The target is a DUF3263 domain-containing protein from Gordonia.

Target sequence: MAINSKQQEMLQFETSWYSLGGGSSRQIIEQFGLSDRDFFSEVDRLVDTDPPEALSRAELRRMREVIRRRLWMAR

Starting nanobody, numbered sequentially along the chain: QLQLVESGGGLVQAGGSMRLSCAASGSISNYVMGWHRQAPGKQRELVASIRDDRAFYDDSVKGRFTISRDNTKNTVYLQMNSLKVEDTAVYYCAREDKDDYDIPDYWGQGTQVTVSS

Co-folded model of the target and the binder:
């Protein structure tokens, strides 16, 4: 199923920021209007269904780990 | 301005144990604190985080490492057991903003951990 332009932006944002902690909550609110819980829940789903092609398997593992940590922080 | 200073690193044989400490120059109460590591030629990666009395661990260290803290001493600890050669890295202490869980806003200088076979 094709992802929409907002979903593409969310994936690109996280591809840029996962190695640095996942991106600031302030920037996520400003750019996407989402809480950390909503943003990282959606990116977690998107990475499962539409993993970024530019990332190696090892990079995807690290990205998923960062997402899981941010969801842990948001609870 | 908060300063974080790591200590406790060194050389240890595989299967051994080591405890790292991170002394903060100010209060760490109500902050998410974490340990990260950077192996030679690799990017810095998360190892463990602590928020109140709850901990999060990277899958590669779960069951072997324990993060803890003593808020009265403004100190965070990382107990590392069953060490493997792949645990060799510089270990960094870090603090997150209490209201904005993003990239850590303070980092320590790092302490080297070398695990030999």
């Amino acid at each position: 199923m094709a992802i929409n332009s907002k979903q593409q932006e969310m994936l690109q944002f996280e591809t840029s920021w996962y190695s640095l902690g996942g991106g600031s909550s302030r920037q996520i609110i400003e750019q996407f209007g989402l809480s950390d819980r909503d943003f990282f829940s959606e990116v977690d789903r998107l990475v499962d269904t539409d993993p970024p092609e530019a990332l190696s398997r090892a990079e995807l593992r690290r990205m998923r780990e960062v997402i899981r940590r941010r969801l842990w922080m948001a609870r | 301005q908060l300063q974080l200073v790591e200590s406790g690193g060194g050389l240890v044989q595989a299967g051994g144990s080591m405890r790292l400490s991170c002394a903060a120059s100010g209060s760490i109460s109500n902050y998410v604190m974490g340990w990260h590591r950077q192996a030679p030629g690799k990017q810095r990666e998360l190892v463990a985080s602590i928020r109140d009395d709850r901990a999060f661990y990277d899958d590669s260290v779960k069951g072997r490492f324990t993060i803890s803290r003593d808020n009265t001493k403004n100190t965070v600890y990382l107990q590392m057991n069953s060490l493997k050669v792949e645990d060799t890295a510089v270990y960094y202490c870090a603090r997150e903003d209490k209201d904005d869980y993003d990239i850590p806003d303070y980092w320590g200088q790092g302490t080297q951990v070398t695990v030999s076979s």

All structures and binding outcomes described here are computational predictions, and none is measured.

## Round 1: S49A+R54S

Both swaps lie in the binder's CDR2. Ser49 hydrogen-bonds to target Arg69 and rests against Trp72, while Arg54 bonds to the Trp72 backbone near the like-charged target Arg75. Here S49A+R54S is predicted to keep binding steady, so the starting design remains the parent sequence. Ala49 retains only the Trp72 contact, Ser54 hydrogen-bonds to Trp72, and binder Glu96 loses its salt bridge to Arg69. Gains and losses may cancel.

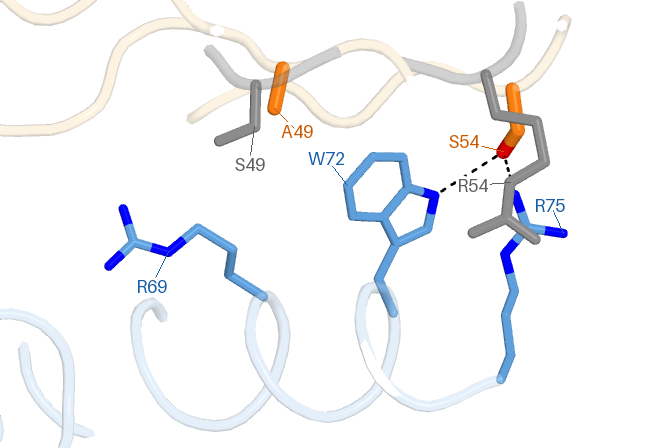
S49A+R54S beside target Arg69, Trp72 and Arg75, with old side chains gray, new ones orange and target residues blue. Only one of the repeated predictions is pictured each time, with dashes for its possible hydrogen bonds; the text follows the consensus of the predictions, so the two can differ.

## Round 2: S49D+R51L

This pair replaces Ser49, the partner of target Arg69, and CDR2 Arg51, which meets target Trp72 and hydrogen-bonds to the Met73 backbone. Set against the parent sequence, the variant is indistinguishable in predicted binding and is not kept. Asp49 forms a salt bridge with Arg69, perhaps offsetting the backbone bond that Leu51 cannot make. Both still contact Trp72.

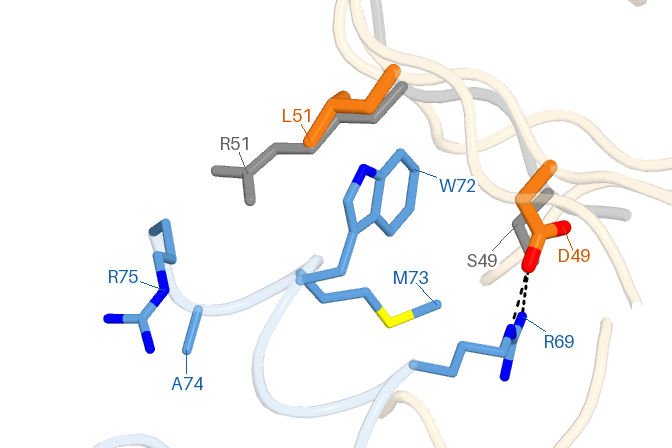
S49D+R51L with target Arg69, Trp72 and Met73.

## Round 3: S49A+D102G

The Ser49 hydroxyl is removed along with the side chain of CDR3 Asp102, which lies against target Gly23 and Ser24. The likely effect is that modelled binding gets neither stronger nor weaker, and the parent sequence stands. Ala49 gives up the Arg69 bond, while binder Tyr101 gains a backbone-to-backbone hydrogen bond with target Ser25, a possible compensation.

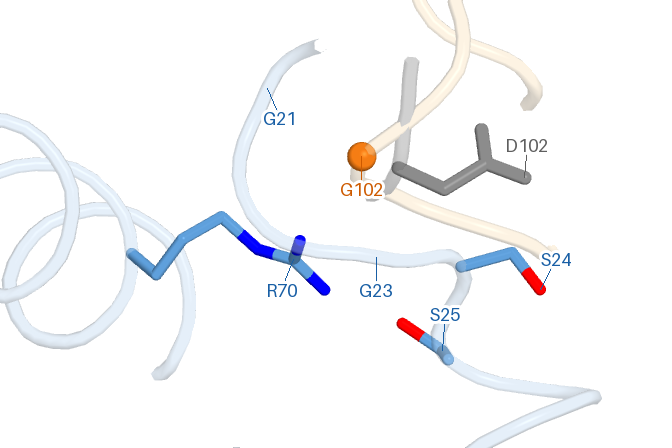
D102G among target Gly21, Gly23, Ser24, Ser25 and Arg70.

## Round 4: I103R

Ile103 in CDR3 only grazes target Leu20. The prediction classes I103R as affinity-neutral, and it is not adopted. Arg103 makes equally faint contact, suggesting that the added charge finds no partner.

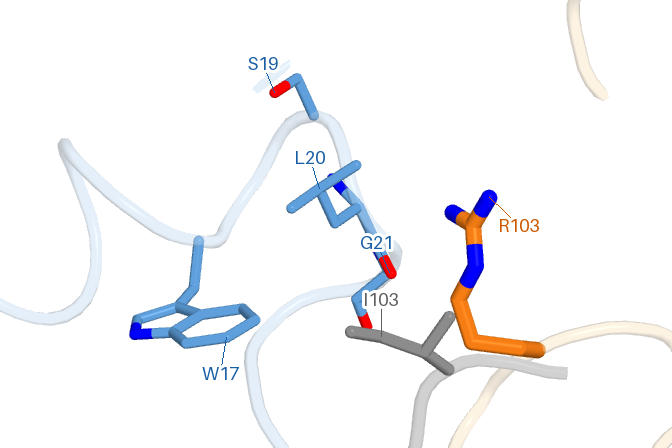
I103R near target Trp17, Ser19, Leu20 and Gly21.

## Round 5: F56Q

Phe56 in CDR2 lies across the target's helical residues Glu65, Arg68, Arg69 and Trp72. The computed verdict on F56Q is worsened binding, so Phe56 stays. The variant cannot be placed reliably on the target. A flexible, polar glutamine probably cannot replace the ring's broad packing surface.

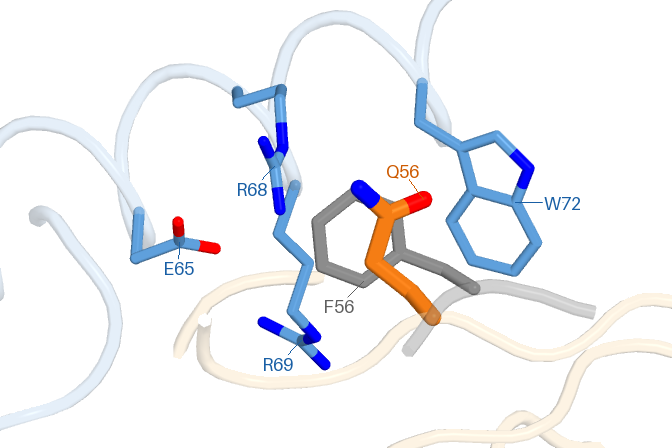
F56Q with target Glu65, Arg68, Arg69 and Trp72.

## Round 6: S49Q+D100L

These swaps alter Ser49, bonded to target Arg69, and CDR3 Asp100, bonded to the backbone of target Ser25. Modelling indicates impaired binding, and the pair is dropped. No dependable arrangement of the complex emerges. Glutamine may crowd position 49, and the leucine side chain cannot hydrogen-bond, but their effects are not separable.

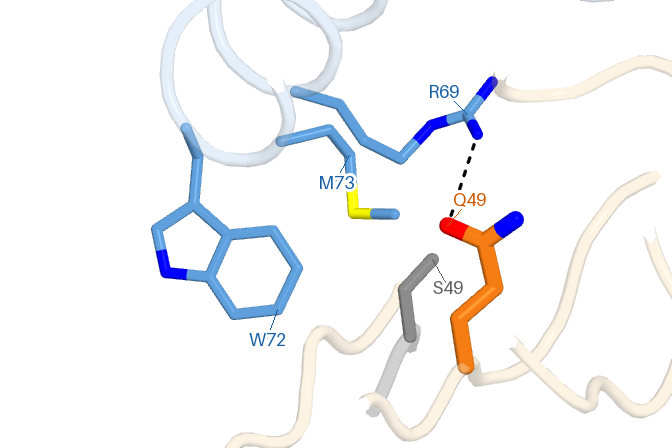
S49Q with target Arg69, Trp72 and Met73.

## Round 7: D58Q

Asp58 in CDR2 forms a salt bridge with target Arg61 but also sits against the like-charged Glu65. Here D58Q leaves predicted binding about level, and the parent sequence is unchanged. Gln58 only brushes Glu65. Neutralizing this position removes both an attraction and a repulsion, which may balance.

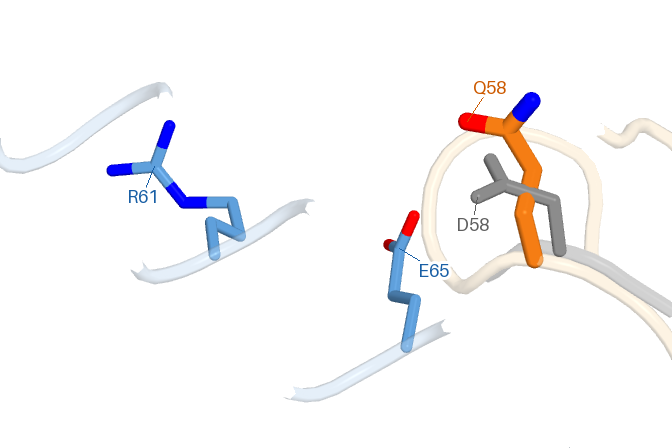
D58Q beside target Arg61 and Glu65.

## Round 8: E96S

Glu96 in CDR3 forms a salt bridge with target Arg69. Compared with the parent sequence, E96S shows inferior computed binding and is discarded. Its placement is uncertain, but a short, neutral serine cannot supply that charge pairing, which plausibly helps anchor CDR3.

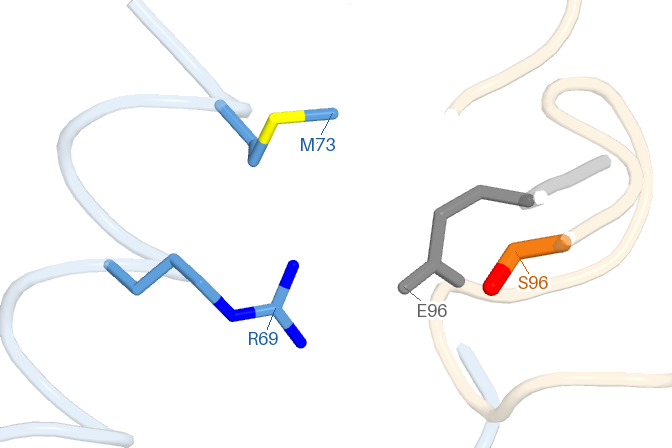
E96S with target Arg69 and Met73.

## Round 9: R51F

Binder Arg51 contacts target Trp72 and hydrogen-bonds to the Met73 backbone. R51F is expected to make binding neither stronger nor weaker and is not carried forward. Phe51 only skims Trp72, so the arginine's contacts appear dispensable in this background.

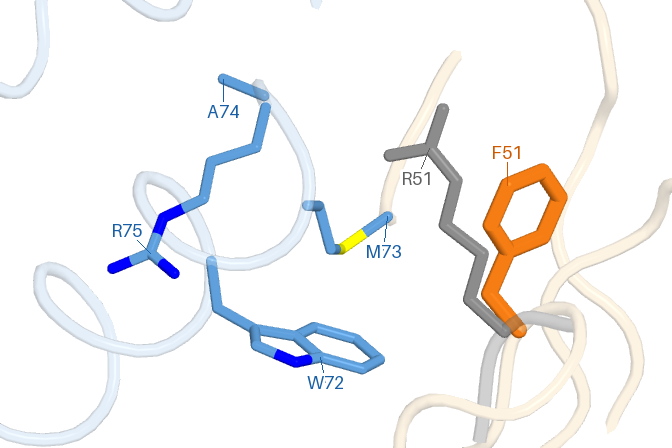
R51F near target Trp72, Met73, Ala74 and Arg75.

## Round 10: R54Y

Binder Arg54 bonds to the backbone of target Trp72, close to the positive Arg75. R54Y is predicted to be affinity-reducing and is set aside. The model yields no trustworthy bound geometry. Tyrosine removes the like charge, but its rigid ring may fit less readily than a flexible arginine.

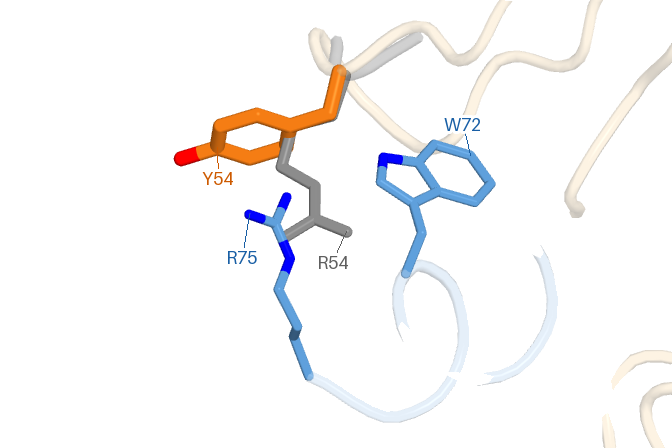
R54Y with target Trp72 and Arg75.

## Round 11: V32Y+F56W

Val32 in CDR1 lightly touches target Arg69, Trp72 and Met73, while binder Phe56 covers Glu65, Arg68, Arg69 and Trp72. The modelled verdict on enlarging both is poorer binding, and neither swap is kept. The binder's position is unresolved. Crowding is plausible, though it cannot be assigned to either ring.

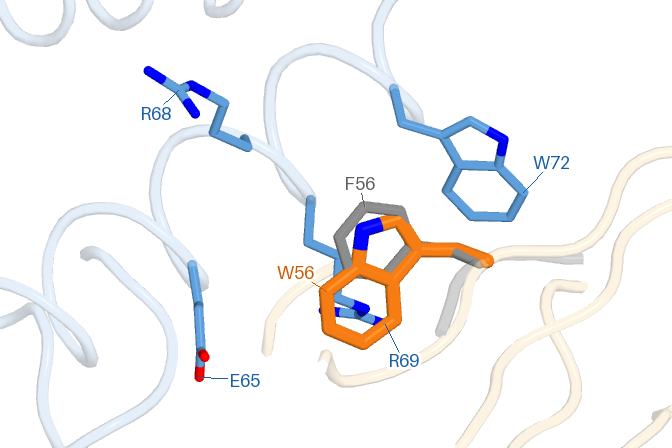
F56W with target Glu65, Arg68, Arg69 and Trp72.

## Round 12: R54S

Binder Arg54, bonded to the target Trp72 backbone and near Arg75, now becomes serine with no accompanying swap. The model predicts improved binding, and R54S enters the parent sequence. Ser54 hydrogen-bonds to Trp72 and nestles against it, while binder Arg51 picks up a bond to the Trp72 backbone and packing with Met73. A small polar residue probably relieves repulsion without adding bulk. By comparison, S49A seems to mask this benefit in round 1.

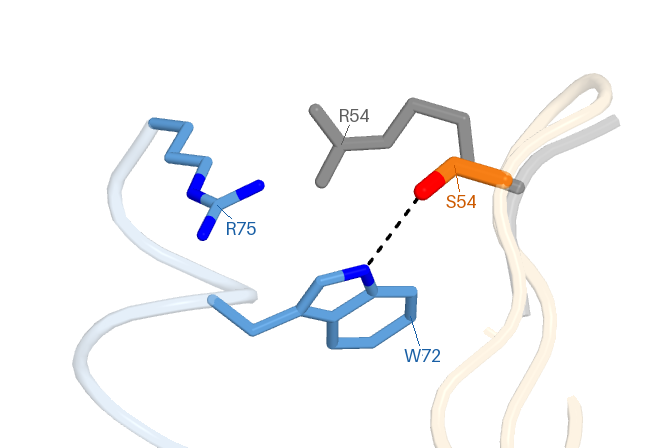
R54S beside target Trp72 and Arg75.

## Round 13: D100N

In the new parent sequence, Asp100 touches target Ser24, bonds to the Ser25 backbone and forms a salt bridge with Arg26. Here D100N keeps computed binding steady and is not retained. Asn100 has no persistent target contact, and binder Tyr101 loses its backbone bonds to Ser25 and Arg70. These losses leave the neutral outcome unexplained.

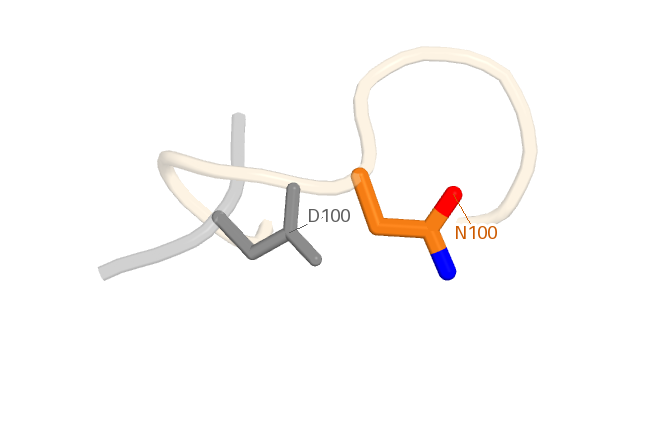
D100N, with the old binder laid onto the new pose and no target residue close enough to draw.

## Round 14: Y101L+D102G

In CDR3, Tyr101 rests on target Met73 and bonds through its backbone to Ser25 and Arg70. Binder Asp102 lies against target Gly23 and Ser24, bonding to the Gly23 backbone. Against the parent sequence, the variant's predicted binding is superior, and both swaps are carried forward. Leu101 preserves the tyrosine's contacts and adds a backbone-to-backbone bond with Ser25. Gly102 makes only glancing contact, while binder Asp100 gains a hydrogen bond to Ser24. Smaller side chains may let the loop settle more closely, although neither swap is tested alone.

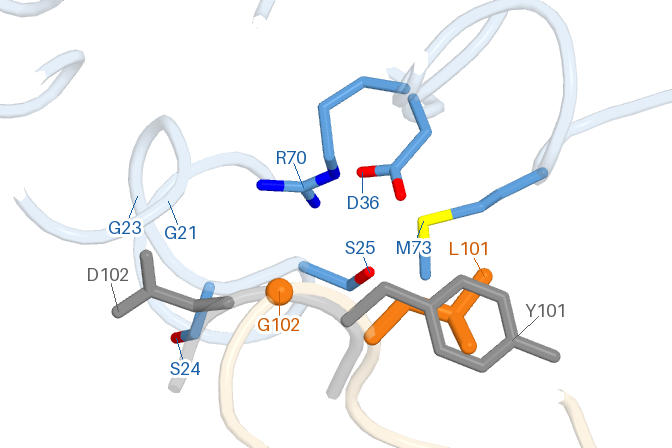
Y101L+D102G with target Gly23, Ser24, Ser25, Arg70 and Met73.

## Round 15: Y57N+D100Q

Tyr57 in CDR2 scarcely reaches target Glu65. Binder Asp100 hydrogen-bonds to target Ser24 and the backbones of Ser25 and Arg26, and pairs with the Arg26 charge. The combination is modelled as affinity-reducing and is rejected. Asn57 remains peripheral, and Gln100 leans on Ser24 and Arg26 without those polar bonds. Their loss could contribute, but the tolerated D100N cautions against blaming position 100 alone.

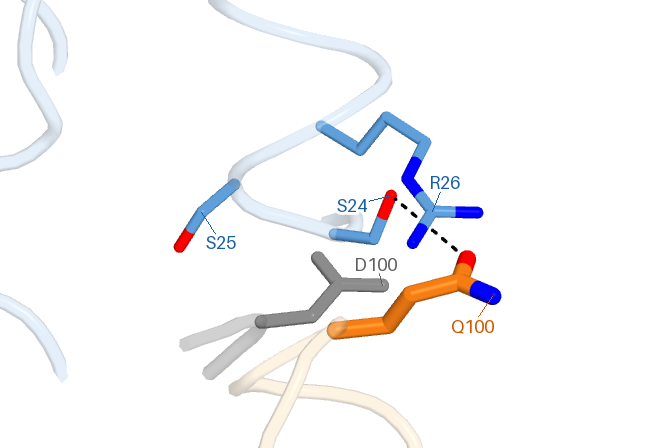
D100Q beside target Ser24, Ser25 and Arg26.

## Round 16: P104F

Pro104 in CDR3 makes no consistent contact with the target. The computed verdict on P104F is improved binding, and it joins the parent sequence. Phe104 only brushes target Gly21 and Arg69, while binder Asp58 and Asp59 gain contacts with target Glu65. The ring's own contacts hardly explain the gain, which may instead reflect a change in loop shape.

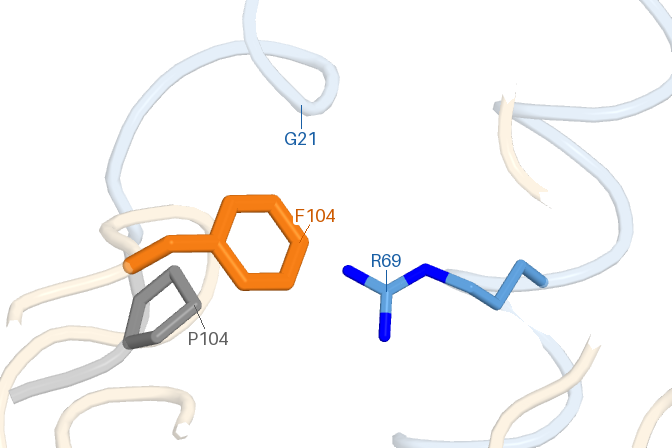
P104F near target Gly21 and Arg69.

## Round 17: S54W

Binder Ser54 hydrogen-bonds to target Trp72. Modelling of S54W gives severely impaired binding, so serine stays. Trp54 loses that bond and lies against target Arg75 instead. Together with R54Y, this suggests that bulky aromatic rings suit the site poorly.

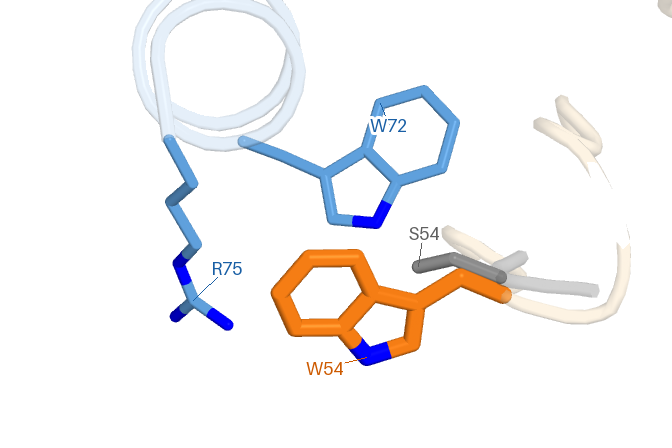
S54W with target Trp72 and Arg75.

## Round 18: S49A

Binder Ser49 still hydrogen-bonds to target Arg69 and touches Trp72. Here S49A alone lowers predicted binding and is not kept. Ala49 preserves the packing but loses the bond, pointing to the hydroxyl as the useful feature. The accompanying swaps in rounds 1 and 3 may compensate for this cost.

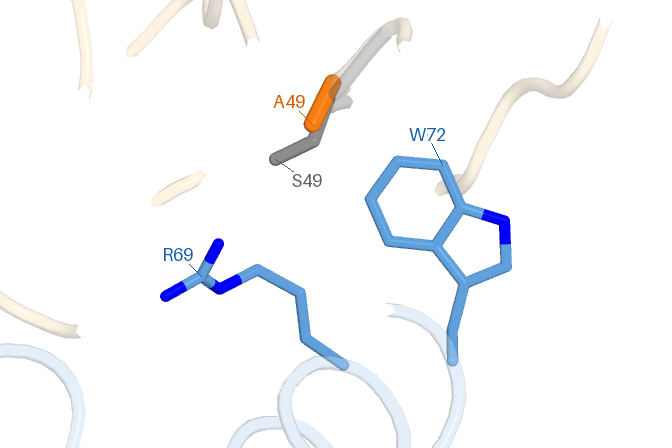
S49A beside target Arg69 and Trp72.

## Round 19: F56R

Binder Phe56 sits against target Arg68, Arg69 and Trp72. The expected effect of F56R is much weaker binding, and the parent sequence stands. No reliable complex is obtained. The swap probably both sacrifices aromatic packing and brings a positive charge up to the target's arginines.

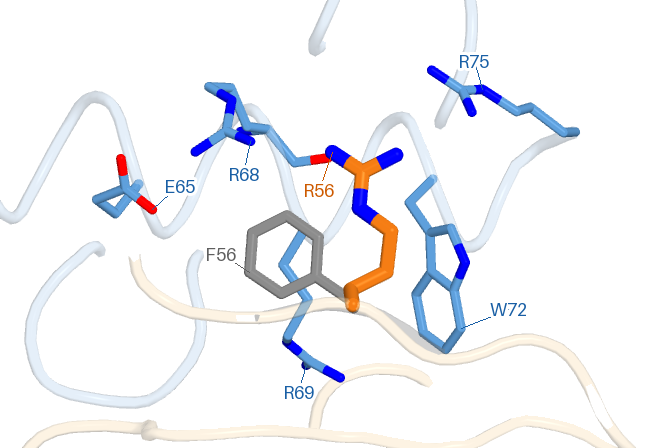
The F56R variant laid onto the earlier design's pose, with target Glu65, Arg68, Arg69, Trp72 and Arg75.

## Overall ranking and target preferences

The highest-ranked variant carries R54S+Y101L+D102G+P104F. It is predicted to bind far better than the starting design, and its interface is modelled with confidence.

Final sequence: QLQLVESGGGLVQAGGSMRLSCAASGSISNYVMGWHRQAPGKQRELVASIRDDSAFYDDSVKGRFTISRDNTKNTVYLQMNSLKVEDTAVYYCAREDKDDLGIFDYWGQGTQVTVSS

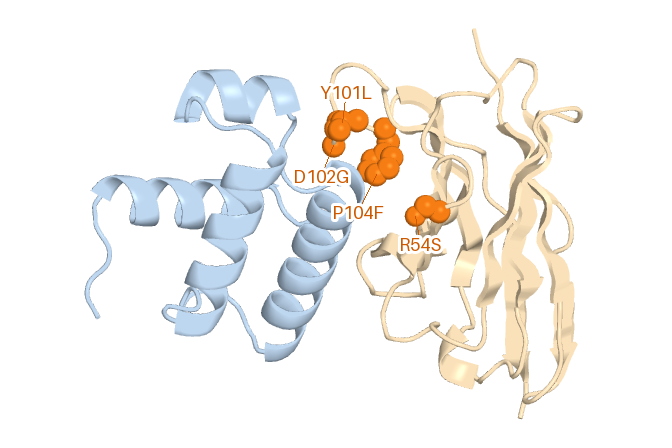
The whole final complex, with the target pale blue, the binder pale orange and side chains that differ from the start as orange spheres.

The predictions favor a binder that covers the target's helical surface around Arg68, Arg69, Trp72 and Met73 with both nonpolar packing and polar partners. Binder position 56 prefers phenylalanine to glutamine or arginine. Target Arg69 is best served by the acidic binder Glu96 and a small hydrogen-bond acceptor at position 49, such as serine. Position 54 favors a small polar side chain that can bond to target Trp72.

Along target Gly23 to Arg26, the favored CDR3 combines Asp100, where asparagine is also tolerated, with the Leu101 and Gly102 pair. Binder Leu101 supplies backbone hydrogen bonds and a nonpolar contact with target Met73. Phenylalanine is preferred to proline at binder position 104, possibly for indirect reasons, while positions 51, 58 and 103 tolerate the swaps tried. The predictions argue against bulky aromatics at 54, polar or positive side chains at 56, and removing either polar partner of target Arg69.